Nanobody variants against the electron transfer subunit of dihydroorotate dehydrogenase B

Target sequence: ILKENLTVVSQREIAPRIFEMVLKGDMVAQMQAGQFLHIRVPDASKLLRRPISIADINKEAQEATIIYRIEGRGTAIFSQLKAGDKLDCLGPQGNGFDL

Starting nanobody (VHH) sequence: QVQLQESGGGLVQPGGSLRLSCAASGFTFRPLGRSWVRQAPGEGREWVSDISAGNGSIFYADSVKGRFTIARDNVKNTLYLLMDSLKSDDTAVYYCARIDRVEVDGEDGTKVHWGQGTQVTVSS

Here is the predicted structure of the unmutated complex.
Amino acid sequence: ILKENLTVVSQREIAPRIFEMVLKGDMVAQMQAGQFLHIRVPDASKLLRRPISIADINKEAQEATIIYRIEGRGTAIFSQLKAGDKLDCLGPQGNGFDL
Amino acid sequence: QVQLQESGGGLVQPGGSLRLSCAASGFTFRPLGRSWVRQAPGEGREWVSDISAGNGSIFYADSVKGRFTIARDNVKNTLYLLMDSLKSDDTAVYYCARIDRVEVDGEDGTKVHWGQGTQVTVSS
Repeated sequence: ILKENLTVVSQREIAPRIFEMVLKGDMVAQMQAGQFLHIRVPDASKLLRRPISIADINKEAQEATIIYRIEGRGTAIFSQLKAGDKLDCLGPQGNGFDL
Repeated sequence: QVQLQESGGGLVQPGGSLRLSCAASGFTFRPLGRSWVRQAPGEGREWVSDISAGNGSIFYADSVKGRFTIARDNVKNTLYLLMDSLKSDDTAVYYCARIDRVEVDGEDGTKVHWGQGTQVTVSS
């Protein structure tokens, strides 16, 4: 398990309340599809994390894609992030693809 | 462990029709919605349609509205995309996707599942 401030490369609303966010960083080298990132909500509360599954991985670019729906305050805050913003991420975690 | 398998793609002339199917297997407790997503060569993904798990609200992208219809059969656990009036711009690999609410380490999270995709080619 790693902890890293991943950089938001891009984000777009791909359908109503469904967002696709591309994140960049060294942690991507350790990722597998189906694993989770526990992403800290950048908010005054600062203690909440949201586990969001890793949808795509591009290890050559060191980029990972997450896809989420807005379901409450935490994911609504994620949806406001722009290219260049940093996200405090803990992971990768979960039972993705193991051998 | 949710597994999704698309079928029904193929080669069709402009103006033609296809019906895509997505059979789902495995166990889920908390679905948030089911979607059709397409990706043309060299392009990003486009969310074509979505049906919400709760109230059944339906979304269509403007590019397909009026031509495509999303439907589901809960008995067969199958999602459908009925595509009419197909155009060359509809050529893509079509994936079904599922977005589930999951609990991870006591926290509410989100997991997306993908099928393998089915090719749709609209060519004159």

The target is the FAD-binding FR-type domain of the electron transfer subunit of dihydroorotate dehydrogenase B (NAD(+)) from Streptococcus mutans serotype c. All structures and binding effects here are computed predictions, and experiments could show something different. Residues are numbered sequentially along each chain, not by an antibody scheme, and every mutation is in the binder.

The site spans several target strands and nearby loops. In the starting design, the binder's CDR3 makes backbone hydrogen bonds to target Pro51 and Ser53 and covers target Phe36 and His38. Binder Trp47 and Phe59 lie on a patch formed by target Ile14, Ala15, Pro16, Ile18 and Ile67. Binder Arg45, Asp50 and Arg101 form salt bridges with target Asp56, Arg69 and Glu71, respectively. Each variant is made from, and compared with, the baseline: the best design so far.

1. Q: What does F59V, in CDR2, do to the starting design?
A: It is predicted to impair binding severely. Binder Phe59 rests against target Ala15 and Pro16, whereas the valine variant has no reliably modelled position on the target. Aromatic rings stack well on proline, and valine is probably too short to cover this surface. Phe59 stays.

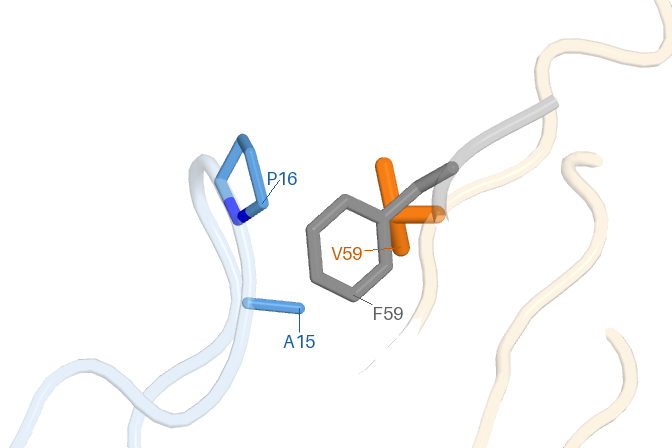
F59V is shown with the old side chain in gray, the new one in orange, and target Ala15 and Pro16 in blue. Only one of the repeated predictions is pictured each time, with dashes for its possible hydrogen bonds; a bond that most other predictions lack is treated as absent in the text.

2. Q: How does T110R, in CDR3, fare?
A: It ranks far lower. The backbone of binder Thr110 hydrogen-bonds to the backbone of target Pro51 and Ser53, but with arginine the model cannot place the binder with confidence. A long, positive side chain may be hard to accommodate near target Arg50 and Arg69. The baseline is unchanged.

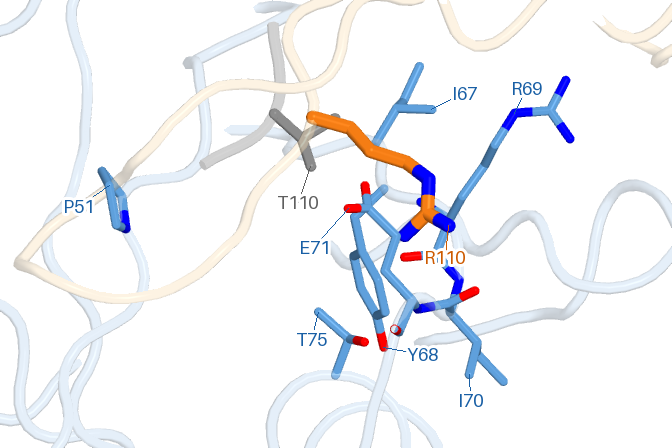
T110R is laid onto the earlier design's pose, with target residues including Pro51, Tyr68 and Arg69.

3. Q: What happens with D108P, in CDR3?
A: The modelled interaction gets stronger. Binder Asp108 only grazes target Arg50 and Pro51, and proline makes similarly light contact with these and with target Arg49. Nearby, binder Thr110 gains packing against target Tyr68. Since proline restricts the backbone, it may help by holding the loop in a suitable shape. D108P is carried forward.

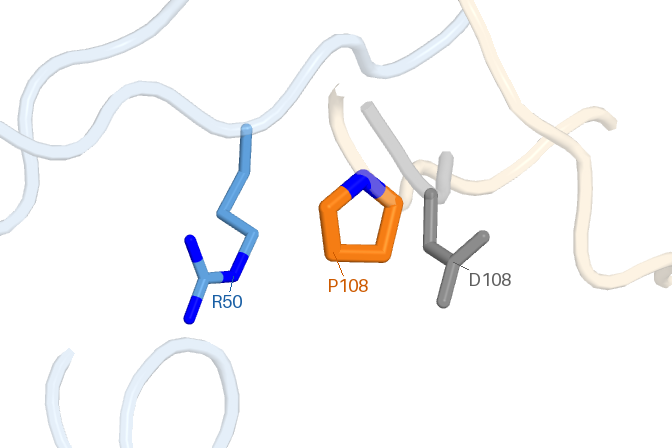
D108P is shown beside target Arg50.

4. Q: What is the effect of S52T, in CDR2?
A: The variant is much less likely to bind, by the model. Binder Ser52 just brushes target Arg69, and with threonine no dependable complex emerges. The added methyl group might crowd its neighbors, but so faint a contact does not explain so large a loss. Serine is retained.

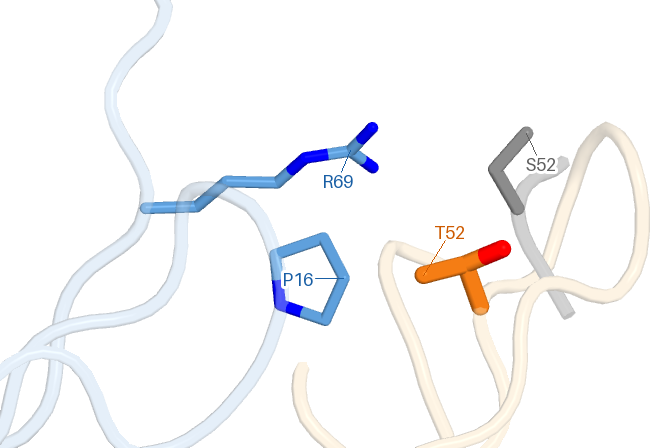
S52T is shown with target Pro16 and Arg69.

5. Q: Where does G109L, in CDR3, rank?
A: Far below the baseline. Binder Gly109 sits in marginal contact with target Pro51 and Glu71, and the leucine variant's placement is uncertain. Glycine fits tight spaces and adopts backbone angles that other residues resist, and either property could matter beside the backbone pairing at binder position 110. Glycine stays.

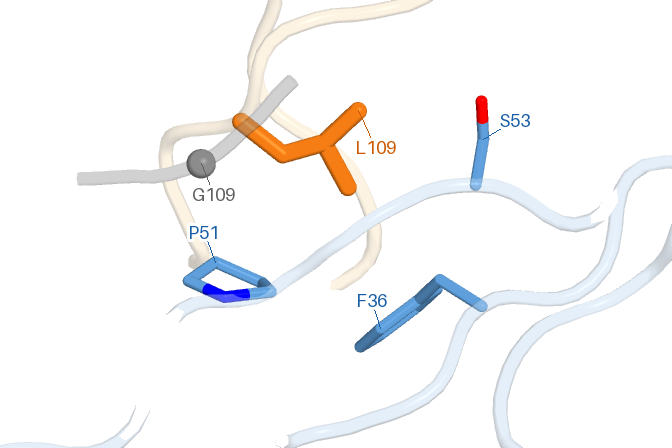
G109L is shown with target Phe36, Pro51 and Ser53.

6. Q: What follows from V104S, in CDR3?
A: The modelled interaction gets much weaker. Binder Val104 lies against target Phe36, His38 and Pro51, while serine keeps only the Pro51 contact. Other contacts shift too: binder Glu107 gains a salt bridge to target Arg50, and binder Arg45 loses its bridge to target Asp56. A small polar side chain seems a poor cover for these rings. Valine is kept.

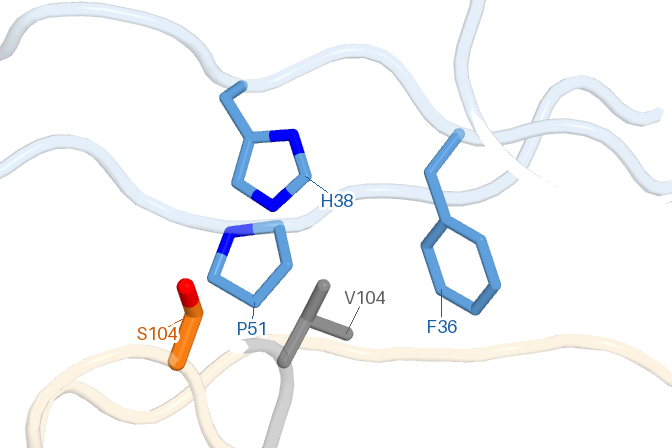
V104S is shown with target Phe36, His38 and Pro51.

7. Q: How does L32I, in CDR1, compare with the baseline?
A: It ranks far lower. In the current baseline, binder Leu32 leans on target Glu71, whereas isoleucine leans on target Arg69 instead. The two side chains are the same size, so branching closer to the backbone may be the difficulty, though the swapped contact hardly accounts for the size of the drop. Leucine remains.

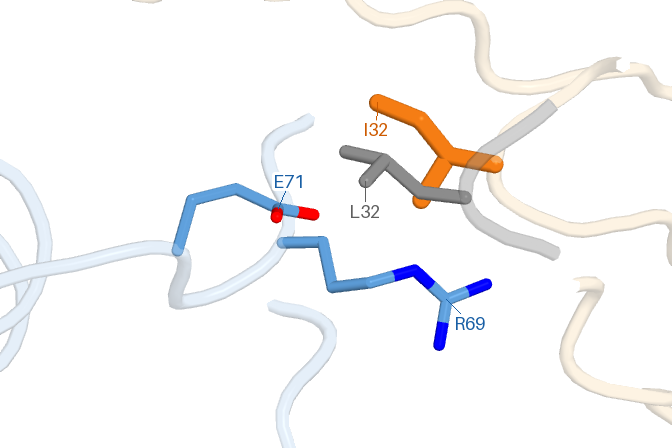
L32I is shown with target Arg69 and Glu71.

8. Q: What does G54R, in CDR2, do?
A: It is predicted to improve binding. Binder Gly54 has no consistent contact with the target, and the new arginine comes close to target Arg17. Two positive charges would ordinarily repel, so the contacts do not explain this gain. G54R joins D108P in the baseline.

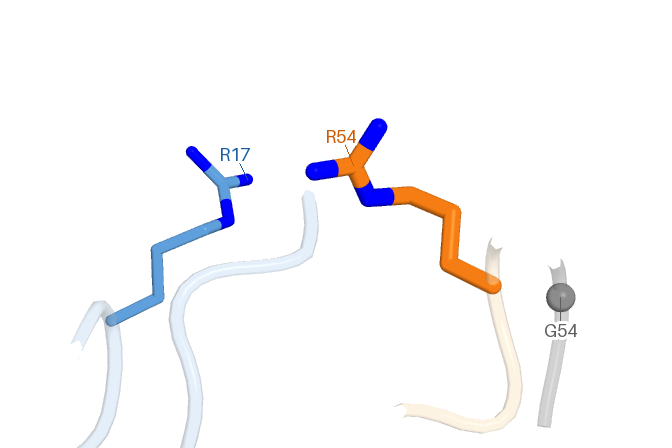
G54R is shown beside target Arg17.

9. Q: How does the model respond to D50Y, in CDR2?
A: The variant ranks lower. Binder Asp50 forms a salt bridge with target Arg69, which tyrosine trades for packing on target Ala15 and Ile18. Among other shifts, binder Trp47 loses contact with target Ala15 and gains a hydrogen bond to target Glu20, while binder Arg101 ends up near the like charge of target Arg69. The new contacts apparently do not repay the lost charge pairing. Aspartate stays.

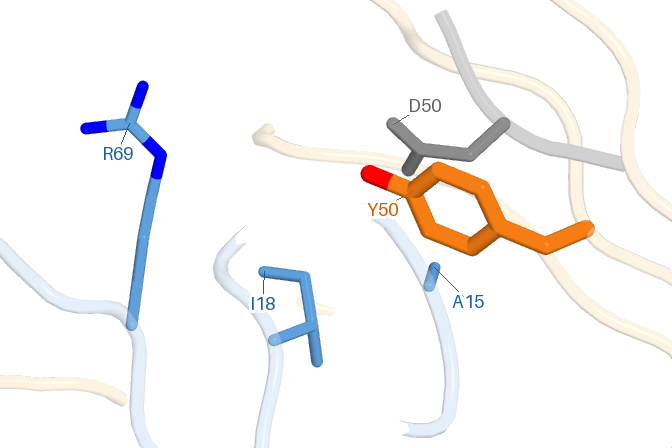
D50Y is shown with target Ala15, Ile18 and Arg69.

10. Q: What is the outcome of V104M, in CDR3?
A: It is predicted to impair binding. Methionine meets target Phe36, His38 and Pro51 just as valine does, and binder Glu107 even gains a hydrogen bond to target His38. No lost contact accounts for the result. Taken with V104S, it suggests that nonpolar character helps here and that compact valine fits better than a long, flexible chain. The baseline holds.

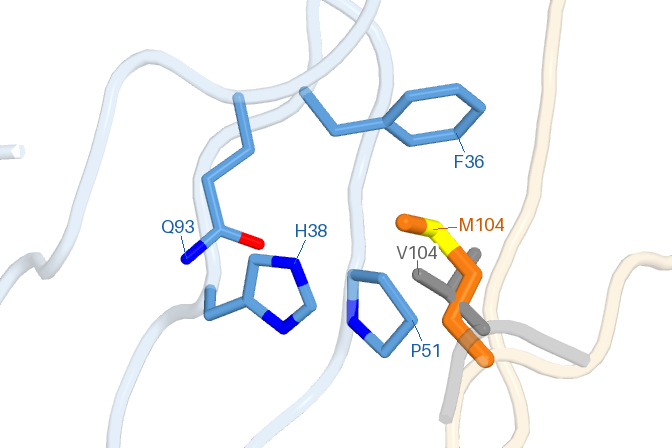
V104M is shown with target Phe36, His38, Pro51 and Gln93.

11. Q: What happens with T110D, in CDR3?
A: The modelled interaction gets weaker. Aspartate keeps threonine's backbone bonds to target Pro51 and Ser53, adding a salt bridge to target Arg50 and a hydrogen bond to the backbone of target Arg69. However, binder Arg101 now sits near the like charge of target Arg50, and binder Ile99 loses contact with target Ile18. Given T110R as well, shielding either charge from water here may cost more than it returns. The mutation is dropped.

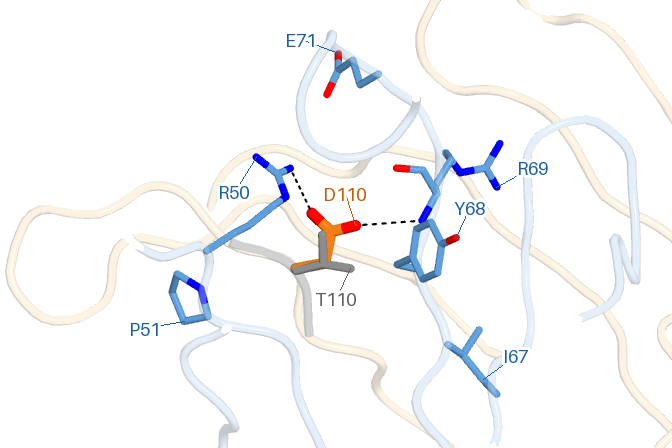
T110D is shown with target residues including Arg50, Pro51 and Arg69.

12. Q: How does K111E, in CDR3, fare?
A: By the model, it is less likely to bind. Lysine and glutamate both lie against target Phe36 and Ser53, so the contacts show no clear cause. The mutation reverses the charge and shortens the side chain's nonpolar stretch, and either could contribute. Lysine is kept.

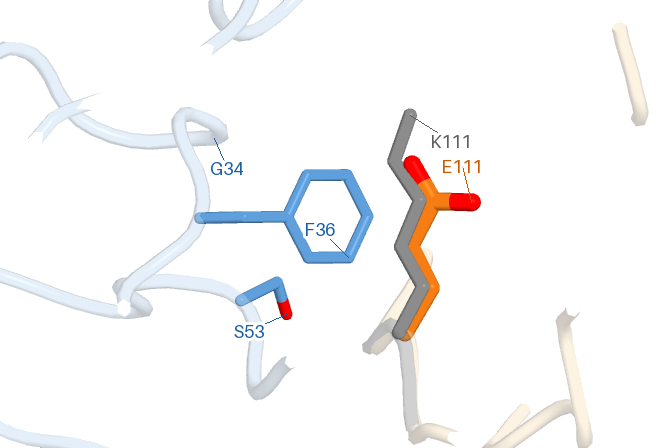
K111E is shown with target Gly34, Phe36 and Ser53.

13. Q: What does K111R do at the same position?
A: It ranks lower than the baseline. Arginine preserves lysine's packing on target Phe36 and Ser53, and adds a hydrogen bond to the backbone of target Gly34 and a salt bridge to target Asp98. These apparent gains leave the loss unexplained. Positive charge alone is evidently not enough, and the bulkier tip may fit less well. Lysine stays.

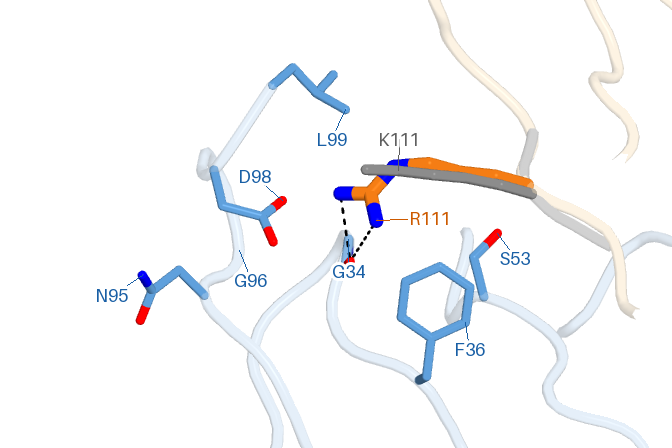
K111R is shown with target residues including Gly34, Phe36, Ser53 and Asp98.

14. Q: What is the effect of V102Y, in CDR3?
A: It is predicted to impair binding greatly. Binder Val102 rests on target Phe36, but with tyrosine the model settles on no trustworthy arrangement of the two proteins. Binder Val104 and Lys111 share that same target ring, so there may be no room for a large aromatic group. Valine remains.

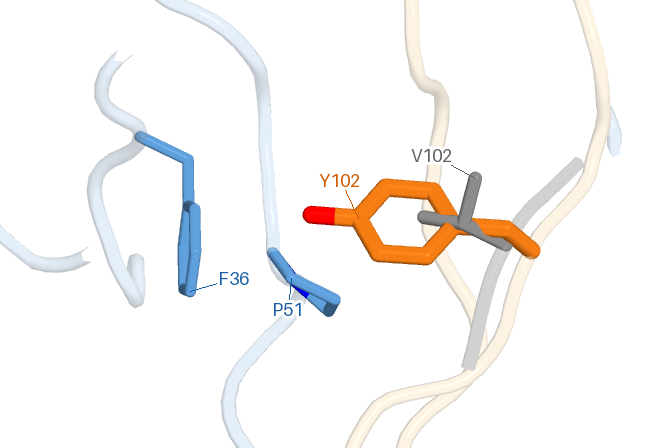
V102Y is shown with target Phe36 and Pro51.

15. Q: How does V112I, in CDR3, compare with the baseline?
A: It is more likely to bind, by the model. Isoleucine retains valine's backbone hydrogen bond to target Ser53 and its packing on target Ala55, and also reaches target Ile67. Binder Ile99 exchanges contact with target Ile18 for Tyr68, and binder Glu107 gains hydrogen bonds to target His38 and the backbone of target Arg49. The extra carbon plausibly fills a small nonpolar gap. V112I is carried forward.

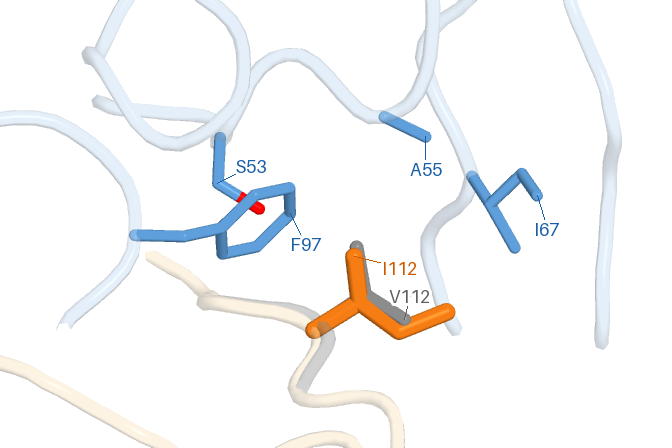
V112I is shown with target Ser53, Ala55, Ile67 and Phe97.

16. Q: What follows from K111Y, in CDR3?
A: The modelled interaction gets much weaker. Tyrosine keeps lysine's contacts with target Phe36 and Ser53, adds packing on target Gly34 and Phe97, and hydrogen-bonds to the Gly34 backbone. Elsewhere, binder Ile99 loses target Tyr68, binder Asp105 loses a hydrogen bond to target Gln93, and binder Arg54 is no longer near target Arg17. Fitting the large ring may unsettle the wider interface. The baseline is unchanged.

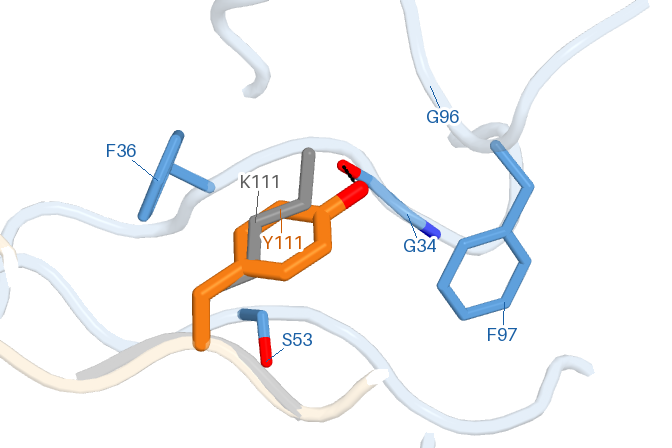
K111Y is shown with target residues including Gly34, Phe36, Ser53 and Phe97.

17. Q: Where does D50N, in CDR2, rank?
A: Far lower than the baseline. Binder Asp50 pairs with target Arg69, and the asparagine variant yields no convincing bound structure. Asparagine is nearly the same shape but neutral, which points to the charge as the important feature. D50Y also removes that charge, but its added packing may soften the loss. Aspartate is retained.

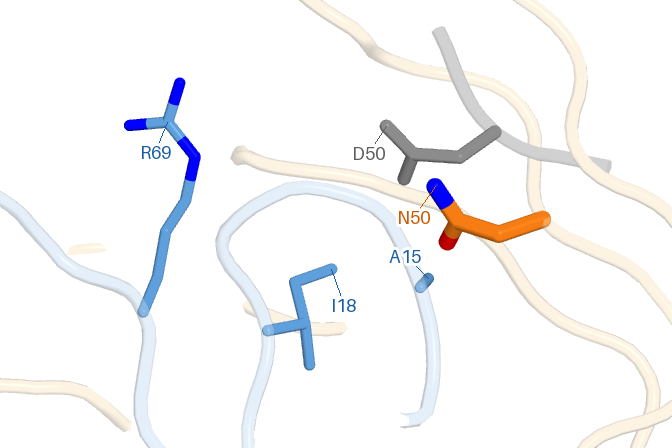
D50N is shown with target Ala15, Ile18 and Arg69.

18. Q: What does T110Q, in CDR3, do?
A: It is predicted to improve binding. Glutamine preserves threonine's backbone bonds to target Pro51 and Ser53, settles against target Ile52, Tyr68 and Arg69, and hydrogen-bonds to the Arg69 backbone. Binder Ile99 also gains packing on target Ile67, as does binder Pro108 on target Arg50. Glutamine seems to supply reach and hydrogen bonding without the charge of arginine or aspartate. T110Q enters the baseline.

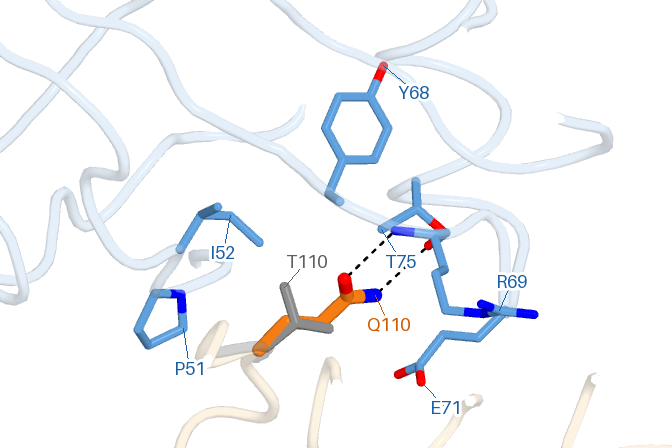
T110Q is shown with target residues including Pro51, Ile52, Tyr68 and Arg69.

19. Q: How does K111H, in CDR3, fare?
A: It ranks about level with the baseline. Histidine keeps lysine's packing on target Phe36 and Ser53, and adds contact with target Phe97 and a hydrogen bond to Ser53. Meanwhile, binder Glu107 loses its hydrogen bond to target His38 and its packing on target Leu48. Gains and losses may cancel, with this smaller ring easier to accommodate than tyrosine's. The baseline keeps lysine.

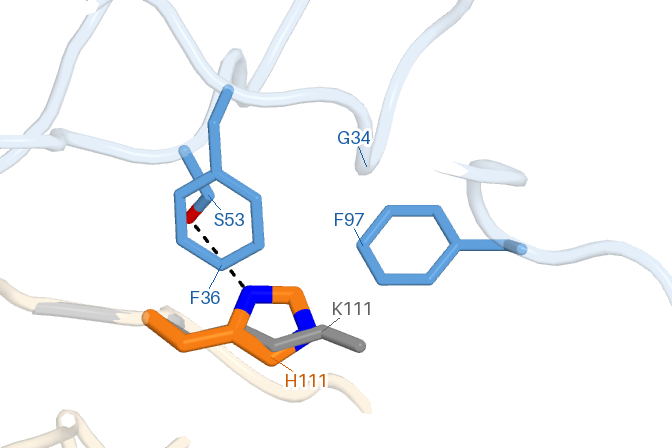
K111H is shown with target Gly34, Phe36, Ser53 and Phe97.

The best design overall carries G54R, D108P, T110Q and V112I. It ranks far higher than the starting design, and its interface is predicted with confidence.

Final nanobody sequence: QVQLQESGGGLVQPGGSLRLSCAASGFTFRPLGRSWVRQAPGEGREWVSDISARNGSIFYADSVKGRFTIARDNVKNTLYLLMDSLKSDDTAVYYCARIDRVEVDGEPGQKIHWGQGTQVTVSS

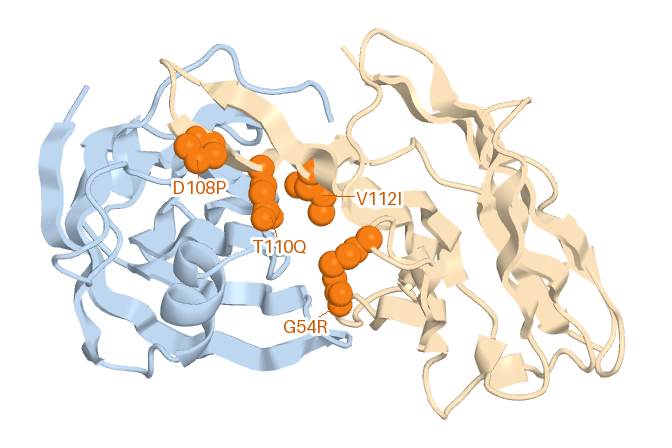
The whole final complex is shown with the target in pale blue, the binder in pale orange, and the side chains that differ from the start as orange spheres.

For this target, the predictions favor a CDR3 that pairs its backbone with target Pro51 and Ser53 and fits closely on either side. At binder position 110 they prefer neutral glutamine, which reaches target Ile52, Tyr68 and Arg69, and at 112 they prefer isoleucine, which reaches target Ile67. Compact valines at binder positions 102 and 104 suit the surface around target Phe36, with lysine or histidine at binder position 111. Binder Pro108 and Gly109 are favored too, probably for the shape they give the loop.

Outside CDR3, the predictions favor a negative charge at binder position 50 to meet target Arg69, and the ring of binder Phe59 over target Ala15 and Pro16. They also prefer binder Leu32, Ser52 and Arg54, for reasons the contacts leave unclear. The binder's framework residues Arg45, Trp47 and Trp114 touch the target as well, but no variant tests them.

In the binder, the predictions argue against arginine or aspartate at 110, loss of the charge at 50, added bulk at 52, 102 or 109, isoleucine at 32, valine at 59, and serine or methionine at 104. Glutamate, arginine and tyrosine all rank lower at 111, the last two despite making new contacts, so an added bond is best judged together with the fit of the whole interface.